# Side-chain swaps in a minibinder for alkylmercury lyase

Our starting design is a 63-residue minibinder that lays two helices across a largely hydrophobic surface of its target, alkylmercury lyase from the Terrabacteria group. All structures and binding effects here come from computer modelling, not from measurement.

The target sequence, which may be one domain of the protein: MALMDQADVDLRNLTYGHLRKVGRAPTAVEVARASGSSVDDVRAGWRRLHNTHALVLNQETAELRMLNPFSAAPSSYRVQAEGRWWFGNCAWDAFGILGALHADGRLEASCPDCGEAVAIEVRGGRPE

The starting binder: MITAPNFLYALDIFEEELHKAPPGFRRDGMRSLEIFLENIDLYNFENKAIVKKRAREVLKSLS

Computed backbone of the complex, before any changes:
Amino acid sequence: MALMDQADVDLRNLTYGHLRKVGRAPTAVEVARASGSSVDDVRAGWRRLHNTHALVLNQETAELRMLNPFSAAPSSYRVQAEGRWWFGNCAWDAFGILGALHADGRLEASCPDCGEAVAIEVRGGRPE
Amino acid sequence: MITAPNFLYALDIFEEELHKAPPGFRRDGMRSLEIFLENIDLYNFENKAIVKKRAREVLKSLS
């Protein structure tokens, strides 16, 4: 049974915290500065997380490509919330972003079959 | 960190909106939620069982 190392769990959580704080995927350098770790340690930890599918790295840069539900790159699953644009990797991720931020927002996507625009307004404070 | 209450909130919105969505987007959404369930153990939040149960109910509702 392959379990994530506690240090890797902590790194993943720290990475999420930075993503939300800066409004985009953080770089390995930014995470290293925030954690007091070396960049090499962050890159090694991210690679282990990538190998276990807990995040996805860009093959050329070794920076983040995906930290579910967030995409580091623009995508067709867009969420406007907290004065920023966030991107999901799929339809569920876009709703996951709204859940993670727990905020009013607007989800914009398109039907993959026909290209029809899908726009959903979400008001904060919705019960249940 | 993304928690069980965050996911439950997302699931409620997802269910409501996909009932109204074009069929292609509804299918796309349902498939992406199935993939989330298959990989839920990659997340490190507590009370995954409650989220799994709710997600399965949502998929059945949308079927």

The binder's first helix runs along the target's Trp92, Phe95 and Leu98. Its second helix also meets Trp92, and stretches from the target's strands around Ala109 and Val118 to a loop at His53. We compare each mutant with the running best, which for now is this design.

## Y9R

We begin in the first helix with Y9R, which is predicted to impair binding severely. The binder's Tyr9 rests against the target's Leu98 and His102. Arginine instead touches the target's Gly99 and hydrogen-bonds to His102 and the backbone of Gly124. These polar contacts seem a poor exchange for an aromatic ring lying against leucine, so the tyrosine stays.

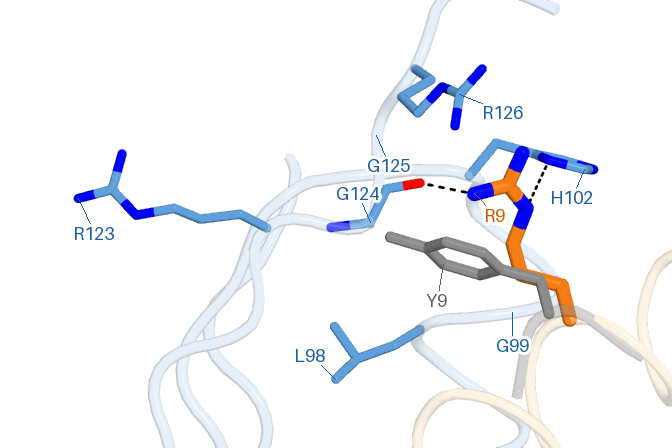
Y9R near the target's Leu98, Gly99, His102 and Gly124, with the old side chain in gray, the new one in orange and target residues in blue. Throughout, dashed lines are the polar contacts of just the one model drawn; a bond that most other predictions lack is treated as absent in the text.

## F14S/L42P

With one swap in each helix, F14S/L42P comes out far behind in the prediction. The binder's Phe14 lies against both Trp92 and Phe95 of the target, while serine reaches only Phe95. The binder's Ala10 also loses touch with that ring.

Pro42 keeps leucine's contact with the target's His53 and adds Ala54, but proline can strain a helix. Either swap could be responsible.

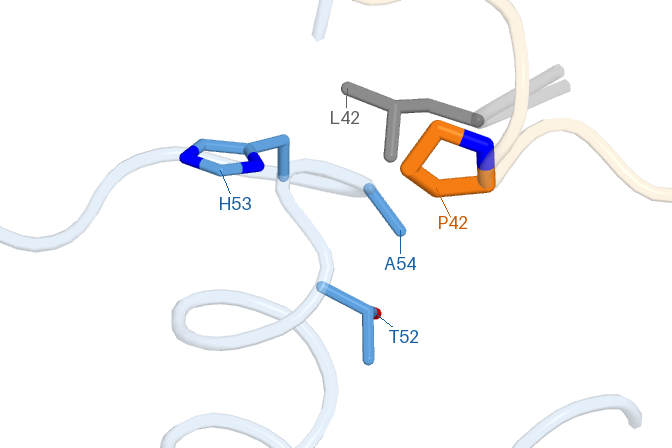
L42P beside the target's Thr52, His53 and Ala54.

## N44D

The loop swap N44D is predicted to be beneficial. The binder's Asn44 only grazes the target's Val9 and Asn13, whereas aspartate meets the target's Met4 and forms a salt bridge with Arg12. The two side chains are nearly the same size, so the added negative charge is the likely source of the gain. This mutant becomes the running best.

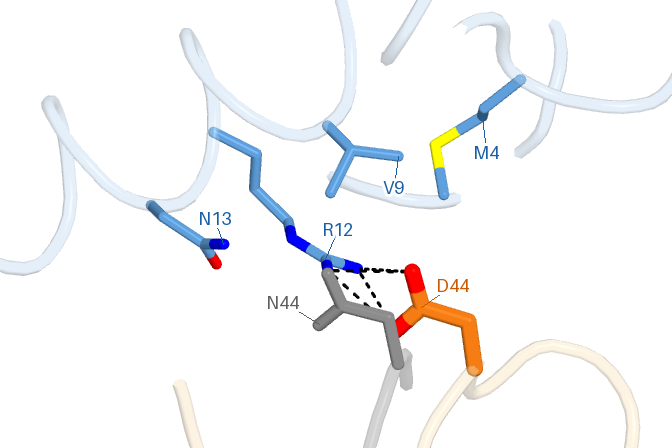
N44D among the target's Met4, Val9, Arg12 and Asn13.

## N6G

Early in the first helix, N6G comes out ahead in the prediction. The binder's Asn6 sits against the target's Gly99 and Ala100 and hydrogen-bonds to the Gly99 backbone. Glycine gives up nearly all of that, and the binder's Ile2 leaves the target's Pro69 and Ala100.

The gains appear elsewhere. The binder's Met1 and Tyr43 reach the target's Tyr16 and Asn68, respectively, and its Leu42 makes a backbone hydrogen bond to the target's Arg12. Removing a side chain may let the binder settle differently. We carry N6G forward with N44D.

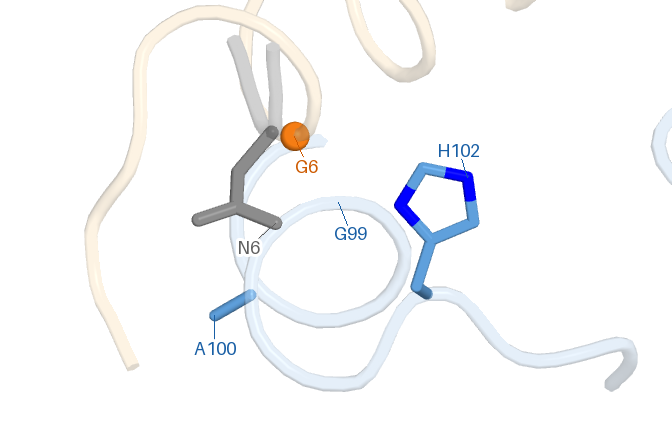
N6G next to the target's Gly99, Ala100 and His102.

## I13L/L42I

I13L/L42I exchanges two side chains for their isomers, and the calculation strongly disfavors it. At binder position 13, leucine keeps the target's Phe95 and Val122 but loses Pro127. At position 42, isoleucine retains the backbone hydrogen bond but loses the target's own Met1 and His53. The pose also shifts. Side-chain branching appears to matter, though we cannot say at which position.

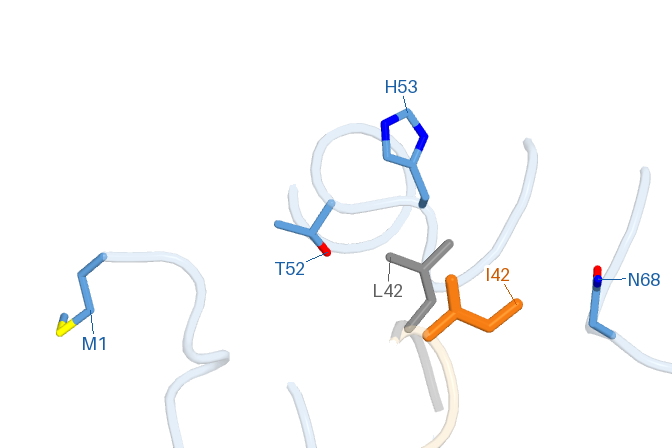
L42I with the target's Met1, Thr52, His53 and Asn68.

## R27Y

In the second helix, R27Y is predicted to be highly deleterious. The binder's Arg27 forms a salt bridge with the target's Asp113 in the starting design, but only brushes it in the running best. With tyrosine, the binder cannot be placed reliably. A positive charge near that aspartate may help, although so faint a contact does not explain so large an effect.

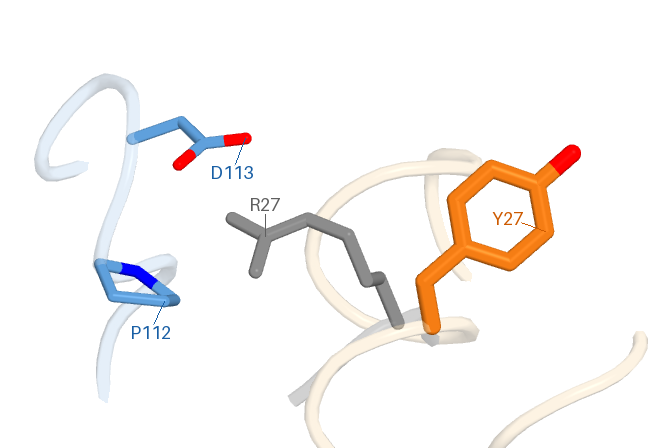
R27Y near the target's Pro112 and Asp113, with the mutant laid onto the earlier design's pose.

## F25N

Two residues away, F25N falls far behind in the prediction. The binder's Phe25 occupies a nonpolar patch formed by the target's Ala91, Ala109 and Val118. The mutant's placement is too uncertain for us to read its contacts, but a smaller, polar asparagine would presumably cover this patch poorly.

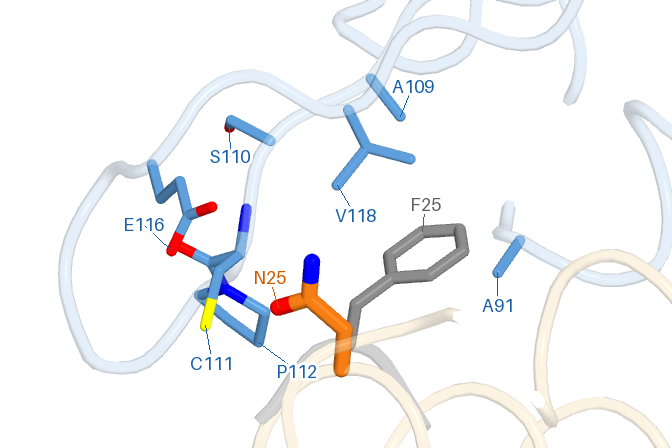
F25N near the target's Ala91, Ala109 and Val118, with the mutant superimposed on the earlier design's pose.

## L33F/Y43L

The pair L33F/Y43L is strongly disfavored by the calculation. In the running best, Leu33 in the second helix leans on the target's Trp92, and the binder's loop residue Tyr43 meets the target's Asn68. The mutant adopts a different pose, in which neither new side chain holds a consistent contact. Phenylalanine may crowd the tryptophan, but we cannot separate that from the loss of tyrosine.

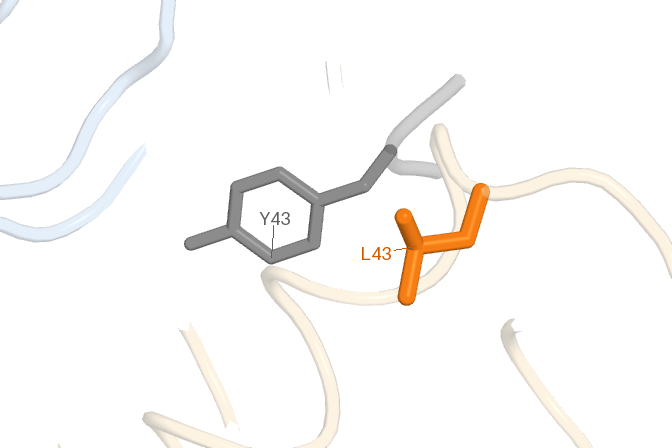
Y43L with the old binder laid onto the new pose and no target residue close enough to be drawn.

## M1K

At the binder's amino terminus, M1K is predicted to impair binding. Methionine lies against the target's Tyr16, while lysine merely skims Ala100. Farther away, the binder's Pro22 loses the target's Glu116. An uncharged side chain is plausibly a better partner for the tyrosine ring, and Met1 stays.

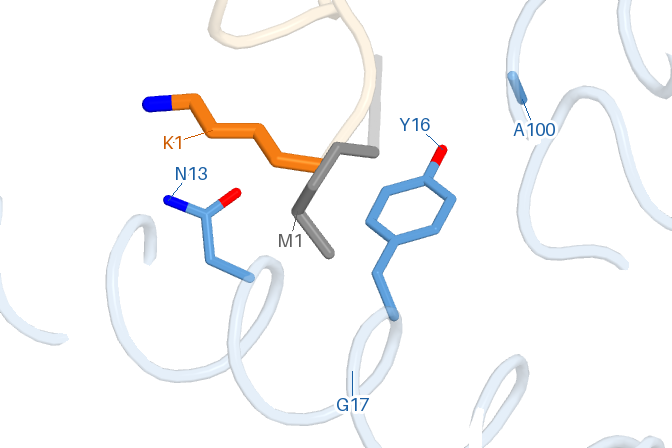
M1K alongside the target's Asn13, Tyr16 and Ala100.

## E17R

Reversing a charge in the first helix, E17R comes out behind in the prediction. The binder's Glu17 contacts the target's Phe95 and Ile120. Arginine keeps Ile120, adds Pro127 and hydrogen-bonds to the backbone of the target's Glu121, but it leaves Phe95. As at position 9, a new hydrogen bond may not repay a lost hydrophobic contact.

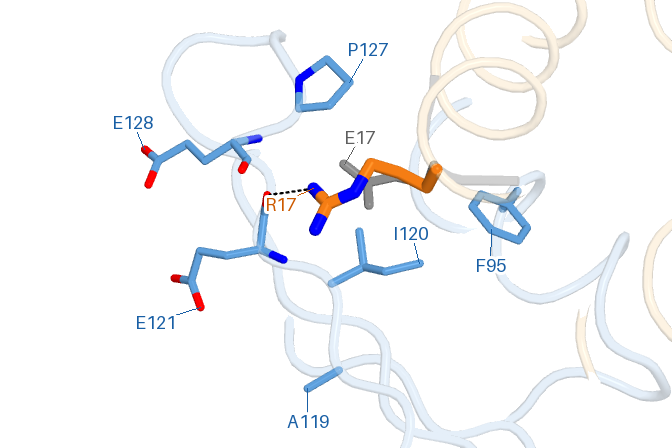
E17R with the target's Phe95, Ile120, Glu121 and Pro127.

## F14L

Now binder position 14 changes alone, and F14L is predicted to be strongly deleterious. Like phenylalanine, leucine touches the target's Trp92 and Phe95. Elsewhere, the binder's Ile2 regains the target's Pro69 and Ala100, while its Leu42 and Tyr43 lose their links to the target's Arg12 and Asn68.

The local partners are unchanged, so they do not explain the result. Taken with the mutant carrying F14S, it suggests that this spot needs a broad aromatic ring.

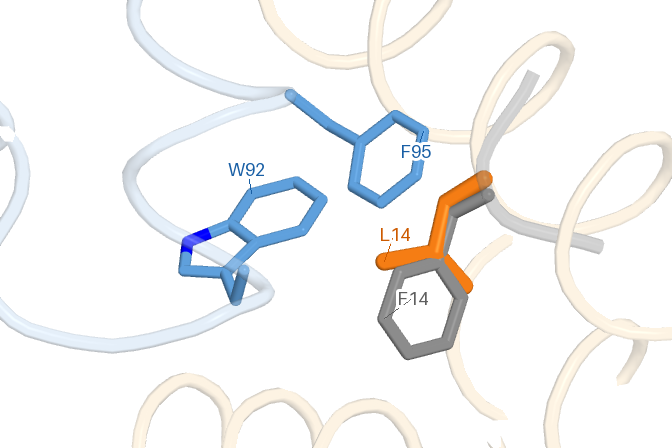
F14L against the target's Trp92 and Phe95.

## A10L/E17M

Staying in the first helix, A10L/E17M is predicted to impair binding greatly. In the running best, Ala10 tucks against the target's Trp92 and Phe95, and the binder's Glu17 meets Phe95 and Ile120. No dependable pose emerges for the mutant. Leucine may be too large for alanine's space, but methionine could also contribute.

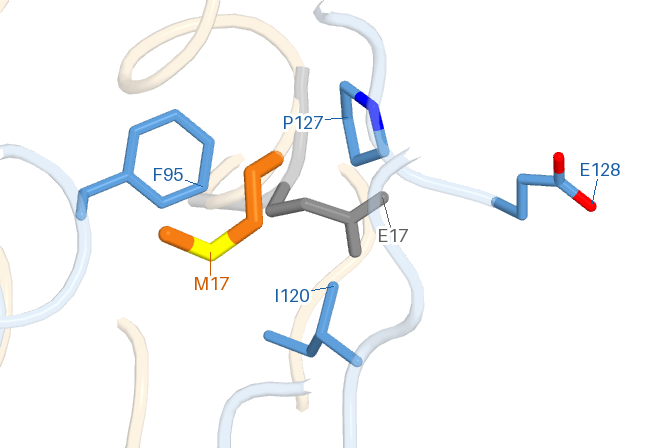
E17M near the target's Phe95, Ile120 and Pro127.

## F7L/E17S

In the same helix, F7L/E17S is predicted to improve binding. The binder's Phe7 rests on the target's Trp92, which leucine hardly reaches. Ser17 lets go of the target's Ile120 but, unlike arginine, keeps Phe95.

The binder's Tyr9 and Ile13 gain the target's Ala103 and Gly125, respectively, and its Tyr43 now hydrogen-bonds to the target's Asn68. Meanwhile, its Ile2 and Leu42 lose their links to the target's Tyr16 and Arg12. Smaller side chains may let the helix seat better, though neither swap can take the credit alone. Both join the running best.

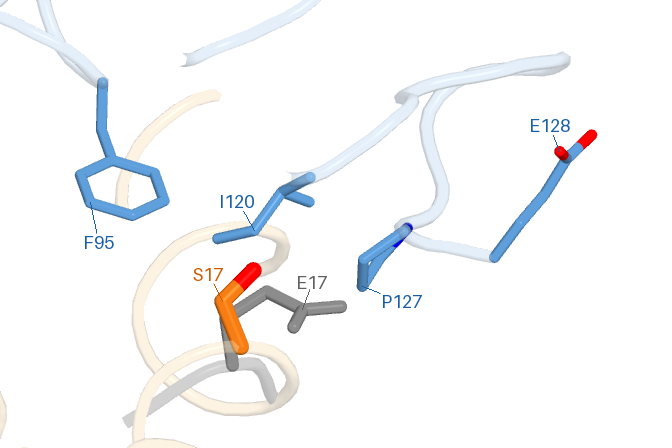
E17S near the target's Phe95, Ile120 and Pro127.

## M1P/P22K

Two loop swaps, M1P/P22K, are together predicted to be neutral. By now the binder's Met1 contacts the target's Tyr16, Arg20, Phe70 and Ala100, of which proline keeps only Tyr16. Lys22 preserves Pro22's contact with the target's Glu116 and adds a salt bridge to it.

The binder's Arg27 also recovers its salt bridge, but its Gly24 loses a backbone hydrogen bond to Glu116 and its Phe25 leaves the target's Ala109. Gains and losses may cancel, and neither swap is kept.

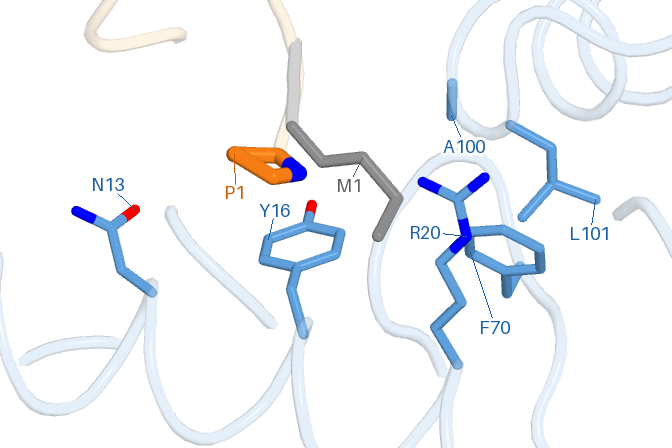
M1P among the target's Tyr16, Arg20, Phe70 and Ala100.

## E16K

The first-helix charge reversal E16K comes out about level in the prediction. The binder's Glu16 forms a salt bridge with the target's Arg126 and touches Pro127, and lysine keeps only the latter contact. The binder's Met1 also trades the target's Arg20, Phe70 and Ala100 for Asn13. The salt bridge apparently contributes little, and the running best is unchanged.

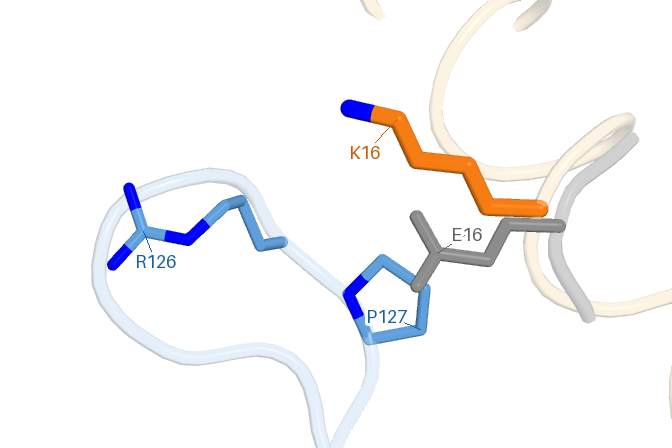
E16K beside the target's Arg126 and Pro127.

## L42R

For L42R, in the second helix, the calculation shows no real preference. Arginine contacts the target's His53 just as leucine does, perhaps through its long hydrocarbon stem. The binder's Met1 again loses the target's Arg20, Phe70 and Ala100, which suggests those contacts are dispensable. Leu42 stays.

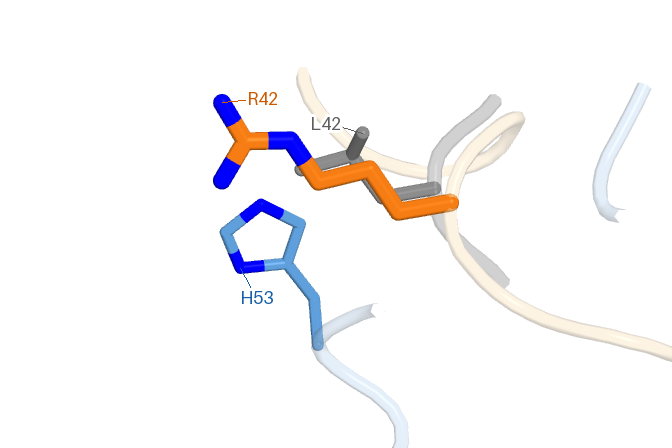
L42R next to the target's His53.

## N6G/F7L/E17S/N44D

The best design overall carries N6G/F7L/E17S/N44D. It comes out far ahead of the start in the prediction, with a confidently modelled interface.

Its sequence is: MITAPGLLYALDIFEESLHKAPPGFRRDGMRSLEIFLENIDLYDFENKAIVKKRAREVLKSLS

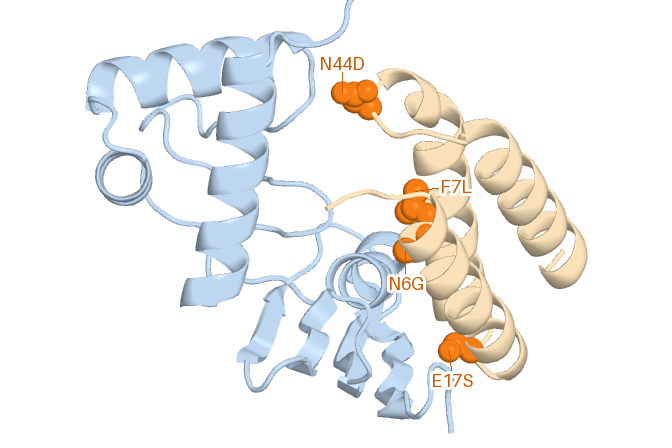
The whole final complex, with the target in pale blue, the binder in pale orange and the side chains that differ from the start as orange spheres.

So what does this target want? The predictions favor a closely fitted hydrophobic face around its Trp92 and Phe95, supplied by the binder's Ala10, Leu11, Ile13, Phe14, Leu18, Leu33 and Phe36. Single swaps argue most clearly for aromatic rings at binder positions 9, 14 and 25. They also favor arginine over tyrosine at 27 and methionine over lysine at 1. Around this core, the binder's Asp28, Ser32 and Tyr43 hydrogen-bond to the target's Tyr77, Trp92 backbone and Asn68, respectively.

The calculation prefers less bulk in places, with glycine at binder position 6 and the pairing of leucine at 7 with serine at 17. It also favors aspartate at 44, although that residue's salt bridge is not among the final design's contacts. Positions 16 and 42 each tolerate a positive charge.

The predictions argue against arginine at binder positions 9 and 17 and against shrinking the rings at 14 and 25. Less certainly, since the evidence comes from paired swaps, they disfavor added bulk at 10 or 33 and altered branching at 13. Above all, they favor keeping the fit of the key aromatic side chains over adding polar contacts at the edge.